Interviewer: The target is the HTH domain-containing protein from Planctomycetaceae bacterium.
Target sequence: MRYEQSLAIAKRHSRLVALIRSGKYSSPSLAEALEVSEQTIYRDIEFLKAQGLRIGSVRRAKGWAYQLLNESSRVLSQKRSSPQ
Starting minibinder, our first template: SEEEEREEIREELEEVKEALKELVEFLRDLKKESDDNSEAQELYYVARDNLDLLDDLIDDTDDEETLKAILKKYKKKLEEFKEEYKEIKKKLQ

Predicted structure:
């Protein structure tokens, strides 16, 4: 049923934001933690950026870690008017 | 003047941004040519995310000291991305 998929996606997006805010996760580790493919992670991040979230990455000793910038959370918290 | 110095820093930031854009295009090609190589794909999206951030930061920042910090940070990031690109490309040959 499509409503079950919508709820699962919304829950995943909420968890994804929390994990990115922690500053500890890369694409592979997010995929593992949320039990989705890396491709799903990239699509989710594209969606979150389109909603106004500012997401960057830094190089770690092994791999990358996503960062959530507090300044972009202000933009995310502002309700944008419908594009249509 | 302080305004002139800020504009000089912004010009340098635009140069960094253009170099990062070019690298993102090379990474897009590498990602495609490598057909799902995980490292190439991850670096492509990482570089793209940083380009988006840099673009926003250039637009949002007027403070000279903050602009200098951004310039220093992104010059370093650009060099790190270039090094990683070269390493991945070498591995895939």
Every structure and every outcome discussed here is computed, and no binding measurement stands behind any of them. The first variant carries four mutations on the binder's helix 2: E42Y, N50Q, L53H and D56Y. How does it fare?

Designer: It ranks worse than the template, which stays as it was. In the template, the binder's E42 lies against the target's W64, N50 just reaches S57, L53 rests on L69, and D56 forms a salt bridge with R54. The variant gets no reliable placement on the target, so its new contacts can't be read. One likely factor is that D56Y removes the negative charge facing R54, but the four mutations were never separated.

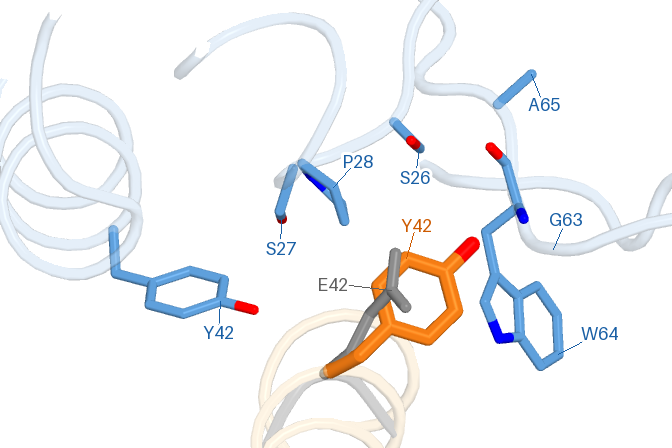
E42Y laid onto the earlier design's pose, near target residues P28, Y42 and W64; the old side chain is gray, the new one orange and the target blue. The close-ups each come from a single predicted structure, whose polar contacts are dashed; the text goes by what most predictions agree on, which may be fewer bonds.

Interviewer: Next is a single mutation, Y45H, also on helix 2. What does it do?

Designer: It is predicted to be beneficial, and the variant becomes the new template. The binder's Y45 packs against the target's Y42, and H45 does the same. The one recorded gain is elsewhere: the binder's E84, on helix 3, now touches W64. Histidine is smaller and still aromatic, which probably lets it keep the stacking partner, but the contacts don't really explain the improvement.

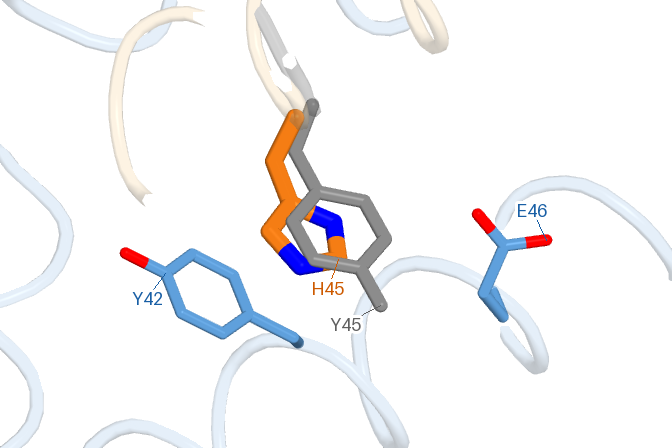
Y45H on the binder, with target residues Y42 and E46.

Interviewer: One turn further along helix 2, V46W puts the largest side chain in place of a modest one. Does predicted binding change?

Designer: Predicted binding is weaker, so the template keeps V46. That valine touches the target's S57 and W64. W46 reaches much more: S26, S57, G63, W64, A65 and Y66. The binder's N50 also gains an H-bond to S57, and E80 now packs on W64. Against that, the binder's E42 and E84 both lose their contact with W64. The tryptophan's bulk may be crowding out its neighbors, and a longer list of contacts is evidently no guarantee of a better rank.

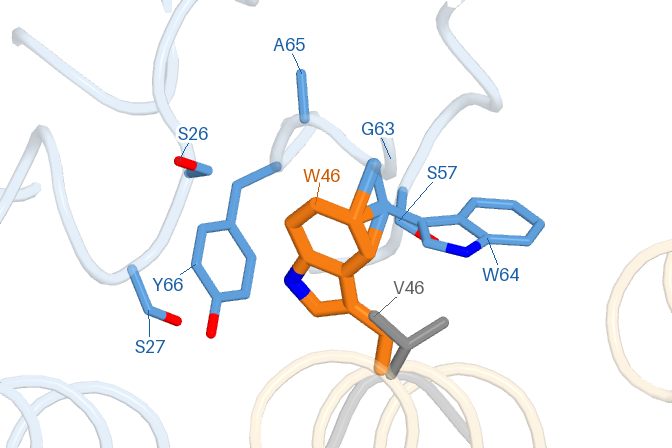
V46W on the binder, with target residues S57, W64 and Y66 among those drawn.

Interviewer: The following variant combines Q41R, N50G and L53F on helix 2 with F81L on helix 3. What happens?

Designer: Predicted affinity falls sharply, and the template is unchanged. Before the change, the binder's Q41 hydrogen-bonds to the target's Q39 and packs on Y42, N50 sits at the edge of S57, L53 covers R54 and L69, and F81 lies on W64. Afterwards the model can't place the binder with any confidence. N50G strips away a polar side chain, which may contribute, but the blame can't be divided among the four.

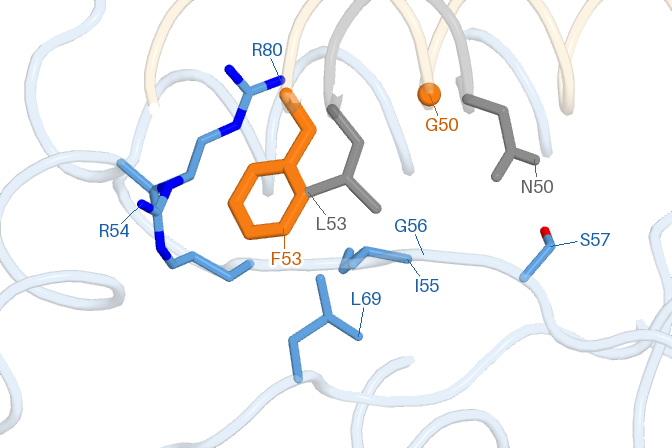
L53F and N50G on the binder, with target residues R54, S57 and L69 among those drawn.

Interviewer: Then four more on helix 2: H45W, D49W, N50Y and D56P. What is the prediction?

Designer: This variant ranks far worse, so nothing carries forward. The binder's H45 had been packing on the target's Y42. D49 had a salt bridge with K49, despite lying close to the like-charged E46, while N50 and D56 made only marginal contact with S57 and R54. No trustworthy pose emerges for the replacements. D49W gives up a charge that suits K49, and proline tends to disrupt helices, so either could plausibly hurt.

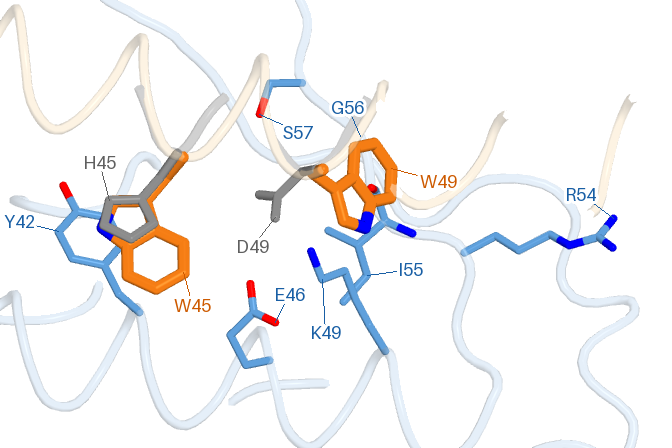
D49W and H45W laid onto the earlier design's pose, with target residues Y42, E46 and K49 among those drawn.

Interviewer: Now D36N, in the loop before helix 2, together with F81K on helix 3. Is that pair tolerated?

Designer: No, the pair is predicted to be strongly deleterious, and the template stands. The binder's D36 only grazes the target's Q39, whereas F81 packs directly on W64. With both changed, the interface is no longer predicted with confidence. Swapping an aromatic ring for a charged lysine against W64 is the likelier problem, though the two weren't tested apart.

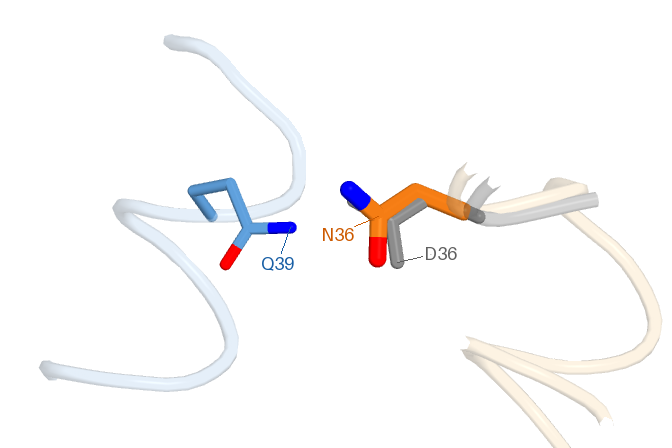
D36N laid onto the earlier design's pose, beside target residue Q39.

Interviewer: What about L43E with H45R, two mutations close together on helix 2?

Designer: Predicted binding is much weaker, and the template remains in place. The binder's L43 is a greasy contact for the target's W64, and H45 packs on Y42. Neither new side chain has a dependable position in the model. L43E probably costs the most, since it puts a charge where a hydrophobic residue met an aromatic one, but H45R can't be cleared.

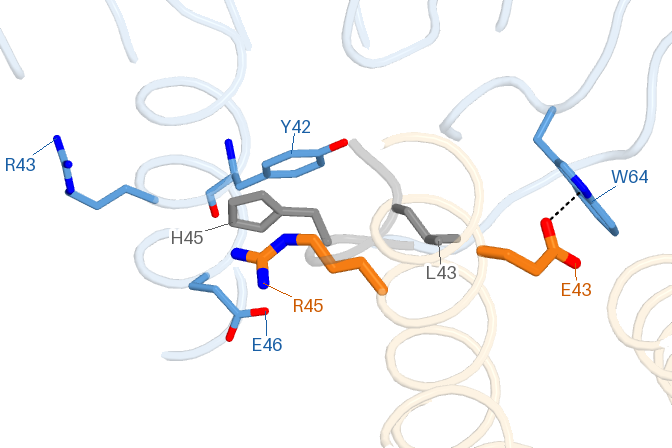
H45R and L43E on the binder, with target residues Y42, R43, E46 and W64.

Interviewer: Q41R returns, this time paired with F81A on helix 3. How does that variant rank?

Designer: It ranks far better and becomes the new template. The binder's R41 trades the H-bond to the target's Q39 for a salt bridge with E38, and still packs on Y42. A81 is much smaller than phenylalanine yet keeps touching W64. Nearby, the binder's E42 moves from W64 to P28, and N50 packs on S57 and hydrogen-bonds to its backbone. Opposite charges at R41 and E38 offer a sensible reason, but the pair arrived together, so the credit is shared.

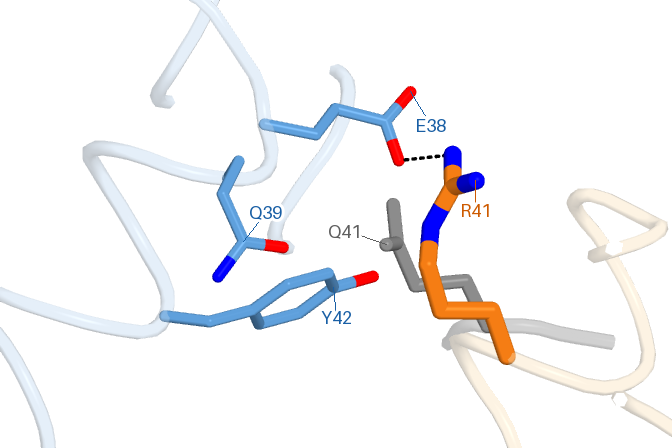
Q41R on the binder, with target residues E38, Q39 and Y42.

Interviewer: Next come A19K on helix 1, V46A on helix 2, T61V in a loop and E80D on helix 3. What do they do together?

Designer: Together they are predicted to be beneficial, and all four enter the template. Positions 19 and 61 have no steady contact with the target before or after. A46 gives up valine's touch on the target's S57 but stays on W64. D80 still packs on R59 and W64, and its backbone now hydrogen-bonds to R59. The binder's E42 gains an H-bond to the backbone of W64, while N50 loses its packing on S57. The smaller side chains at 46 and 80 may allow a closer fit, though no single mutation is isolated.

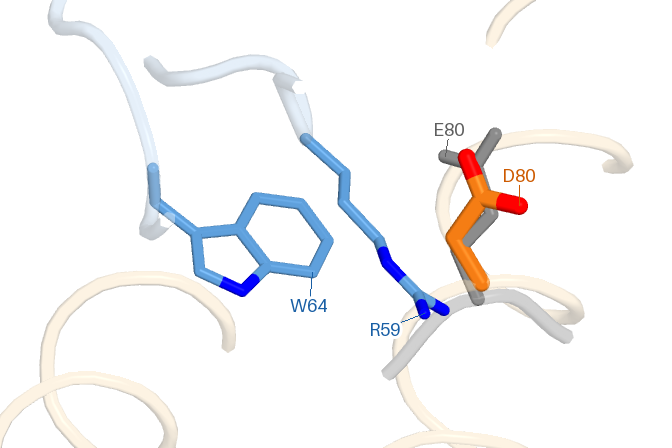
E80D on the binder, with target residues R59 and W64.

Interviewer: Two aromatics now: D60Y near the end of helix 2, and D80F on helix 3. What is the result?

Designer: Predicted affinity falls steeply, so both aspartates stay. The binder's D60 holds a salt bridge with the target's R54, and D80 sits against R59 and W64. The variant has no pose worth reading. Both mutations erase a negative charge beside an arginine, which likely matters, but their shares are unknown.

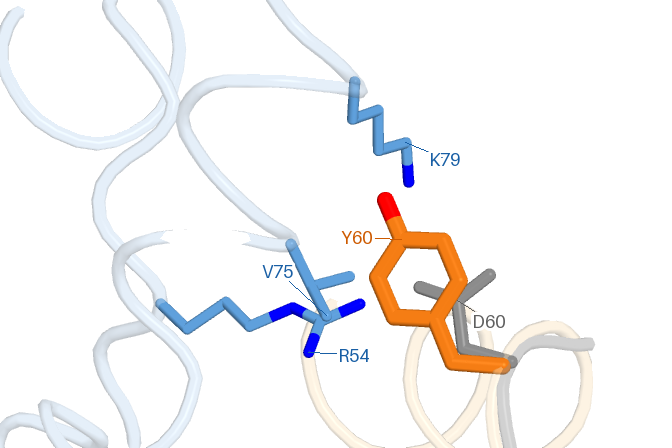
D60Y laid onto the earlier design's pose, with target residues R54, V75 and K79.

Interviewer: The next set is R48W, N50S and D52E on helix 2, plus E83W on helix 3. Does it help?

Designer: It ranks far worse, and the template holds. The binder's R48 scarcely meets the target's K49. N50 hydrogen-bonds to the backbone of S57, D52 has a salt bridge with K49, and E83 has one with R59. The model loses its confident interface with all four changed. D52E keeps its charge, so E83W, which discards one opposite R59, is a more natural suspect, but only a suspect.

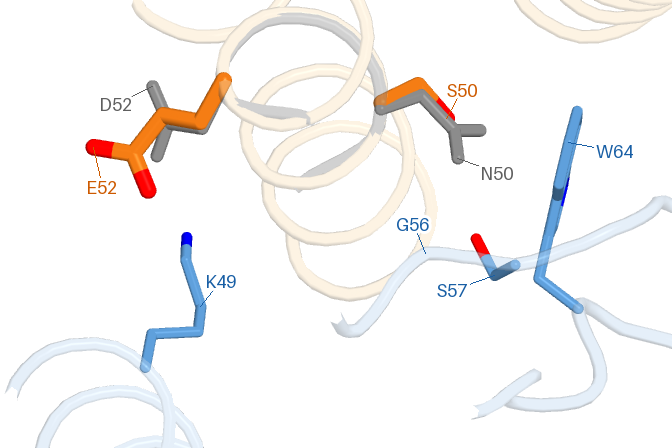
D52E and N50S laid onto the earlier design's pose, with target residues K49, G56, S57 and W64.

Interviewer: And E42K, A46I and D52T on helix 2, with K77E on helix 3?

Designer: The combination is predicted to be heavily deleterious and isn't kept. In the template, the binder's E42 touches the target's P28 and hydrogen-bonds to the backbone of W64, A46 packs on W64, D52 pairs with K49, and K77 hydrogen-bonds to the backbone of S57. None of these contacts can be traced in the variant. D52T removes the charge that answers K49, one plausible cause among several.

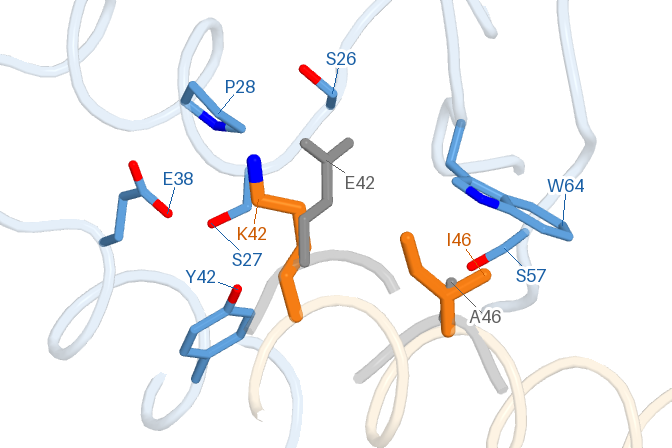
E42K and A46I on the binder, with target residues P28, S57 and W64 among those drawn.

Interviewer: D60Y comes up again, now alongside L43F on helix 2. Any different?

Designer: Predicted binding is again much weaker, and the template is untouched. The binder's L43 packs on the target's W64, and D60 pairs with R54. No confident arrangement replaces them. Since L43F stays hydrophobic, losing the charge at 60 looks the likelier fault, but this variant doesn't prove it.

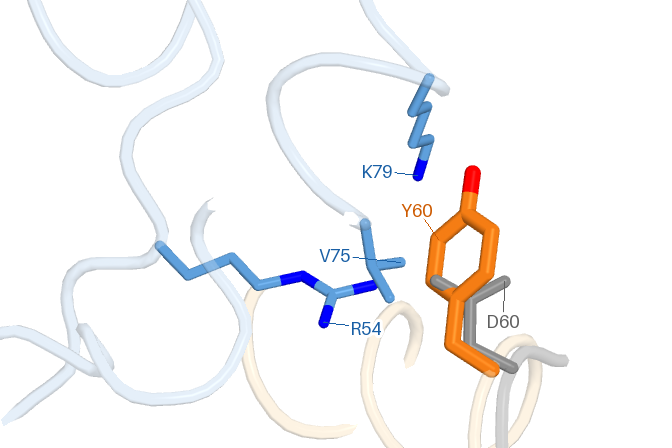
D60Y laid onto the earlier design's pose in the variant that also carries L43F, with target residues R54, V75 and K79.

Interviewer: Here is a single mutation on helix 2: L53N. What does the prediction say?

Designer: The variant ranks worse, and this time the mutation stands alone. The binder's L53 packs on the target's R54 and L69. N53 keeps L69, loses R54 and gains an H-bond to the backbone of I55. The binder's K77 also picks up an H-bond to Q67, but L57 loses its packing on L69. Two new H-bonds apparently don't repay the hydrophobic contact given up.

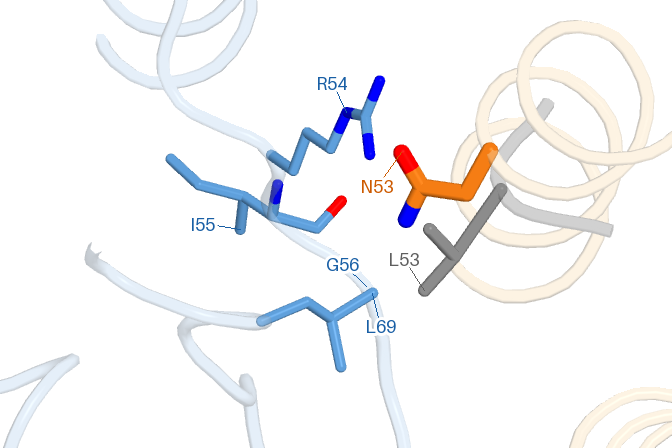
L53N on the binder, with target residues R54, I55, G56 and L69.

Interviewer: Then R41K, R48I and N50L on helix 2, with E84K on helix 3?

Designer: They are predicted to be severely deleterious together, so the template stays. The binder's R41 has its salt bridge with the target's E38, R48 is at the fringe of K49, N50 hydrogen-bonds to the backbone of S57, and E84 hydrogen-bonds to W64. The variant's pose is too uncertain to compare. R41K preserves the positive charge, while N50L can't make a side-chain H-bond, so the latter is easier to fault.

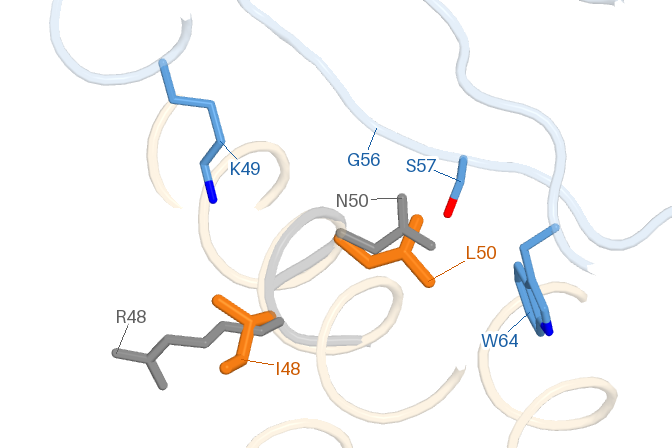
N50L and R48I laid onto the earlier design's pose, with target residues K49, G56, S57 and W64.

Interviewer: What about D80N on its own, a change of almost no size on helix 3?

Designer: Predicted affinity drops a long way, and D80 is retained. That residue packs on the target's R59 and W64, with a backbone H-bond to R59. Confidence in the pose disappears with asparagine. As the two side chains are so similar in size, the lost negative charge near R59 is the likely reason.

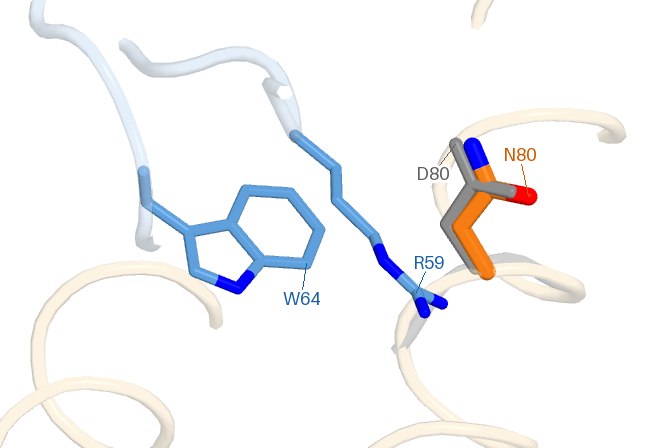
D80N laid onto the earlier design's pose, with target residues R59 and W64.

Interviewer: H45Y restores the original residue at 45. Does it matter in this newer template?

Designer: It is predicted to be neutral, so the template keeps H45. Either side chain packs on the target's Y42, in line with both being aromatic. The earlier advantage of histidine doesn't reappear in this context.

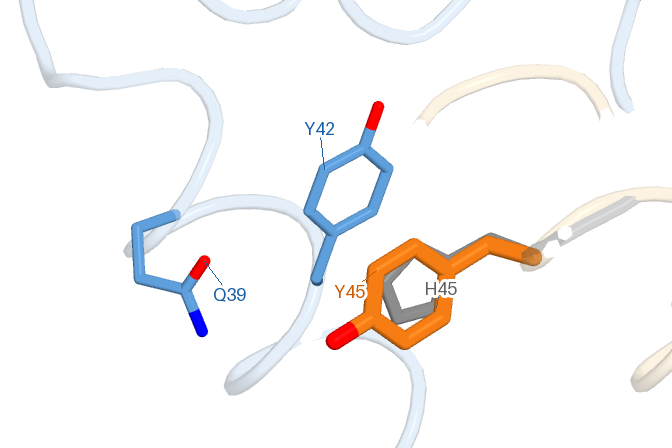
H45Y on the binder, with target residues Q39 and Y42.

Interviewer: Now L43I and D60N on helix 2, with D80G and E87N on helix 3. How do they rank?

Designer: Far worse than the template, which is kept. The binder's L43 packs on the target's W64, D60 pairs with R54, D80 contacts R59 and W64, and E87 comes only just within reach of R59. The model finds no firm pose for the variant. Three of the four mutations remove negative charge near target arginines, which probably hurts, but the set can't be untangled.

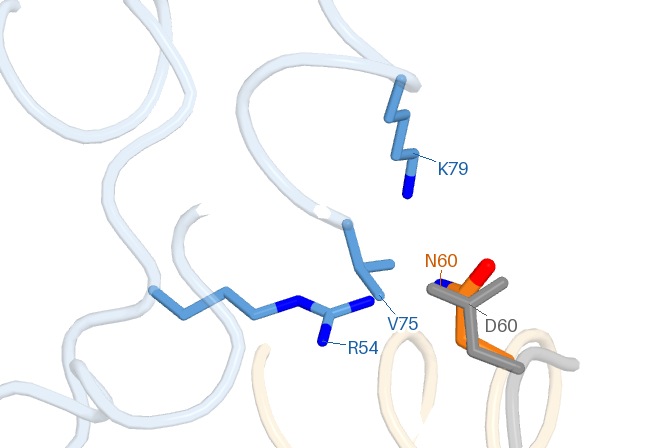
D60N laid onto the earlier design's pose, with target residues R54, V75 and K79.

Interviewer: So which design ends up as the overall best?

Designer: The template that took in A19K, V46A, T61V and E80D, on top of Y45H, Q41R and F81A. It ranks far better than the starting design, with a confidently predicted interface.
Final binder sequence: SEEEEREEIREELEEVKEKLKELVEFLRDLKKESDDNSEARELYHAARDNLDLLDDLIDDVDDEETLKAILKKYKKKLEDAKEEYKEIKKKLQ

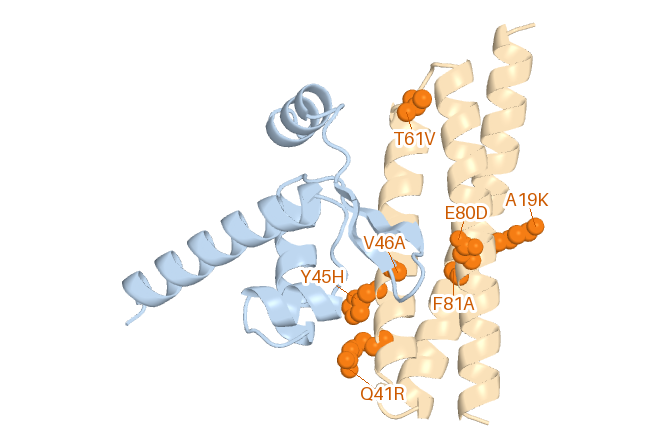
The whole final complex, with the target pale blue, the binder pale orange and the side chains that differ from the start as orange spheres.

Interviewer: What, then, does this target want from a binder?

Designer: The predictions favor acids facing its basic residues: D49 and D52 toward K49, D56 and D60 toward R54, and D80 and E83 toward R59. The evidence is clearest at 80, where D80N alone is costly; elsewhere the charge-removing mutations came in groups. R41 suits the target's E38, though it was credited only alongside F81A.

Around W64, the predictions favor L43 with small residues at 46 and 81. V46W alone ranks worse, while the support for alanine at either position comes from combinations. L53 should stay hydrophobic over R54 and L69, since L53N alone is worse, though L53F also failed in company. Position 45 calls for an aromatic against Y42, with histidine or tyrosine both acceptable; tryptophan failed only within a group. N50 is best left alone, as every variant that changed it ranked worse, always with other mutations present.

What to avoid, then, is bulk at 46, lost negative charge at 80 and a polar swap at 53. The rest is sound caution rather than settled fact.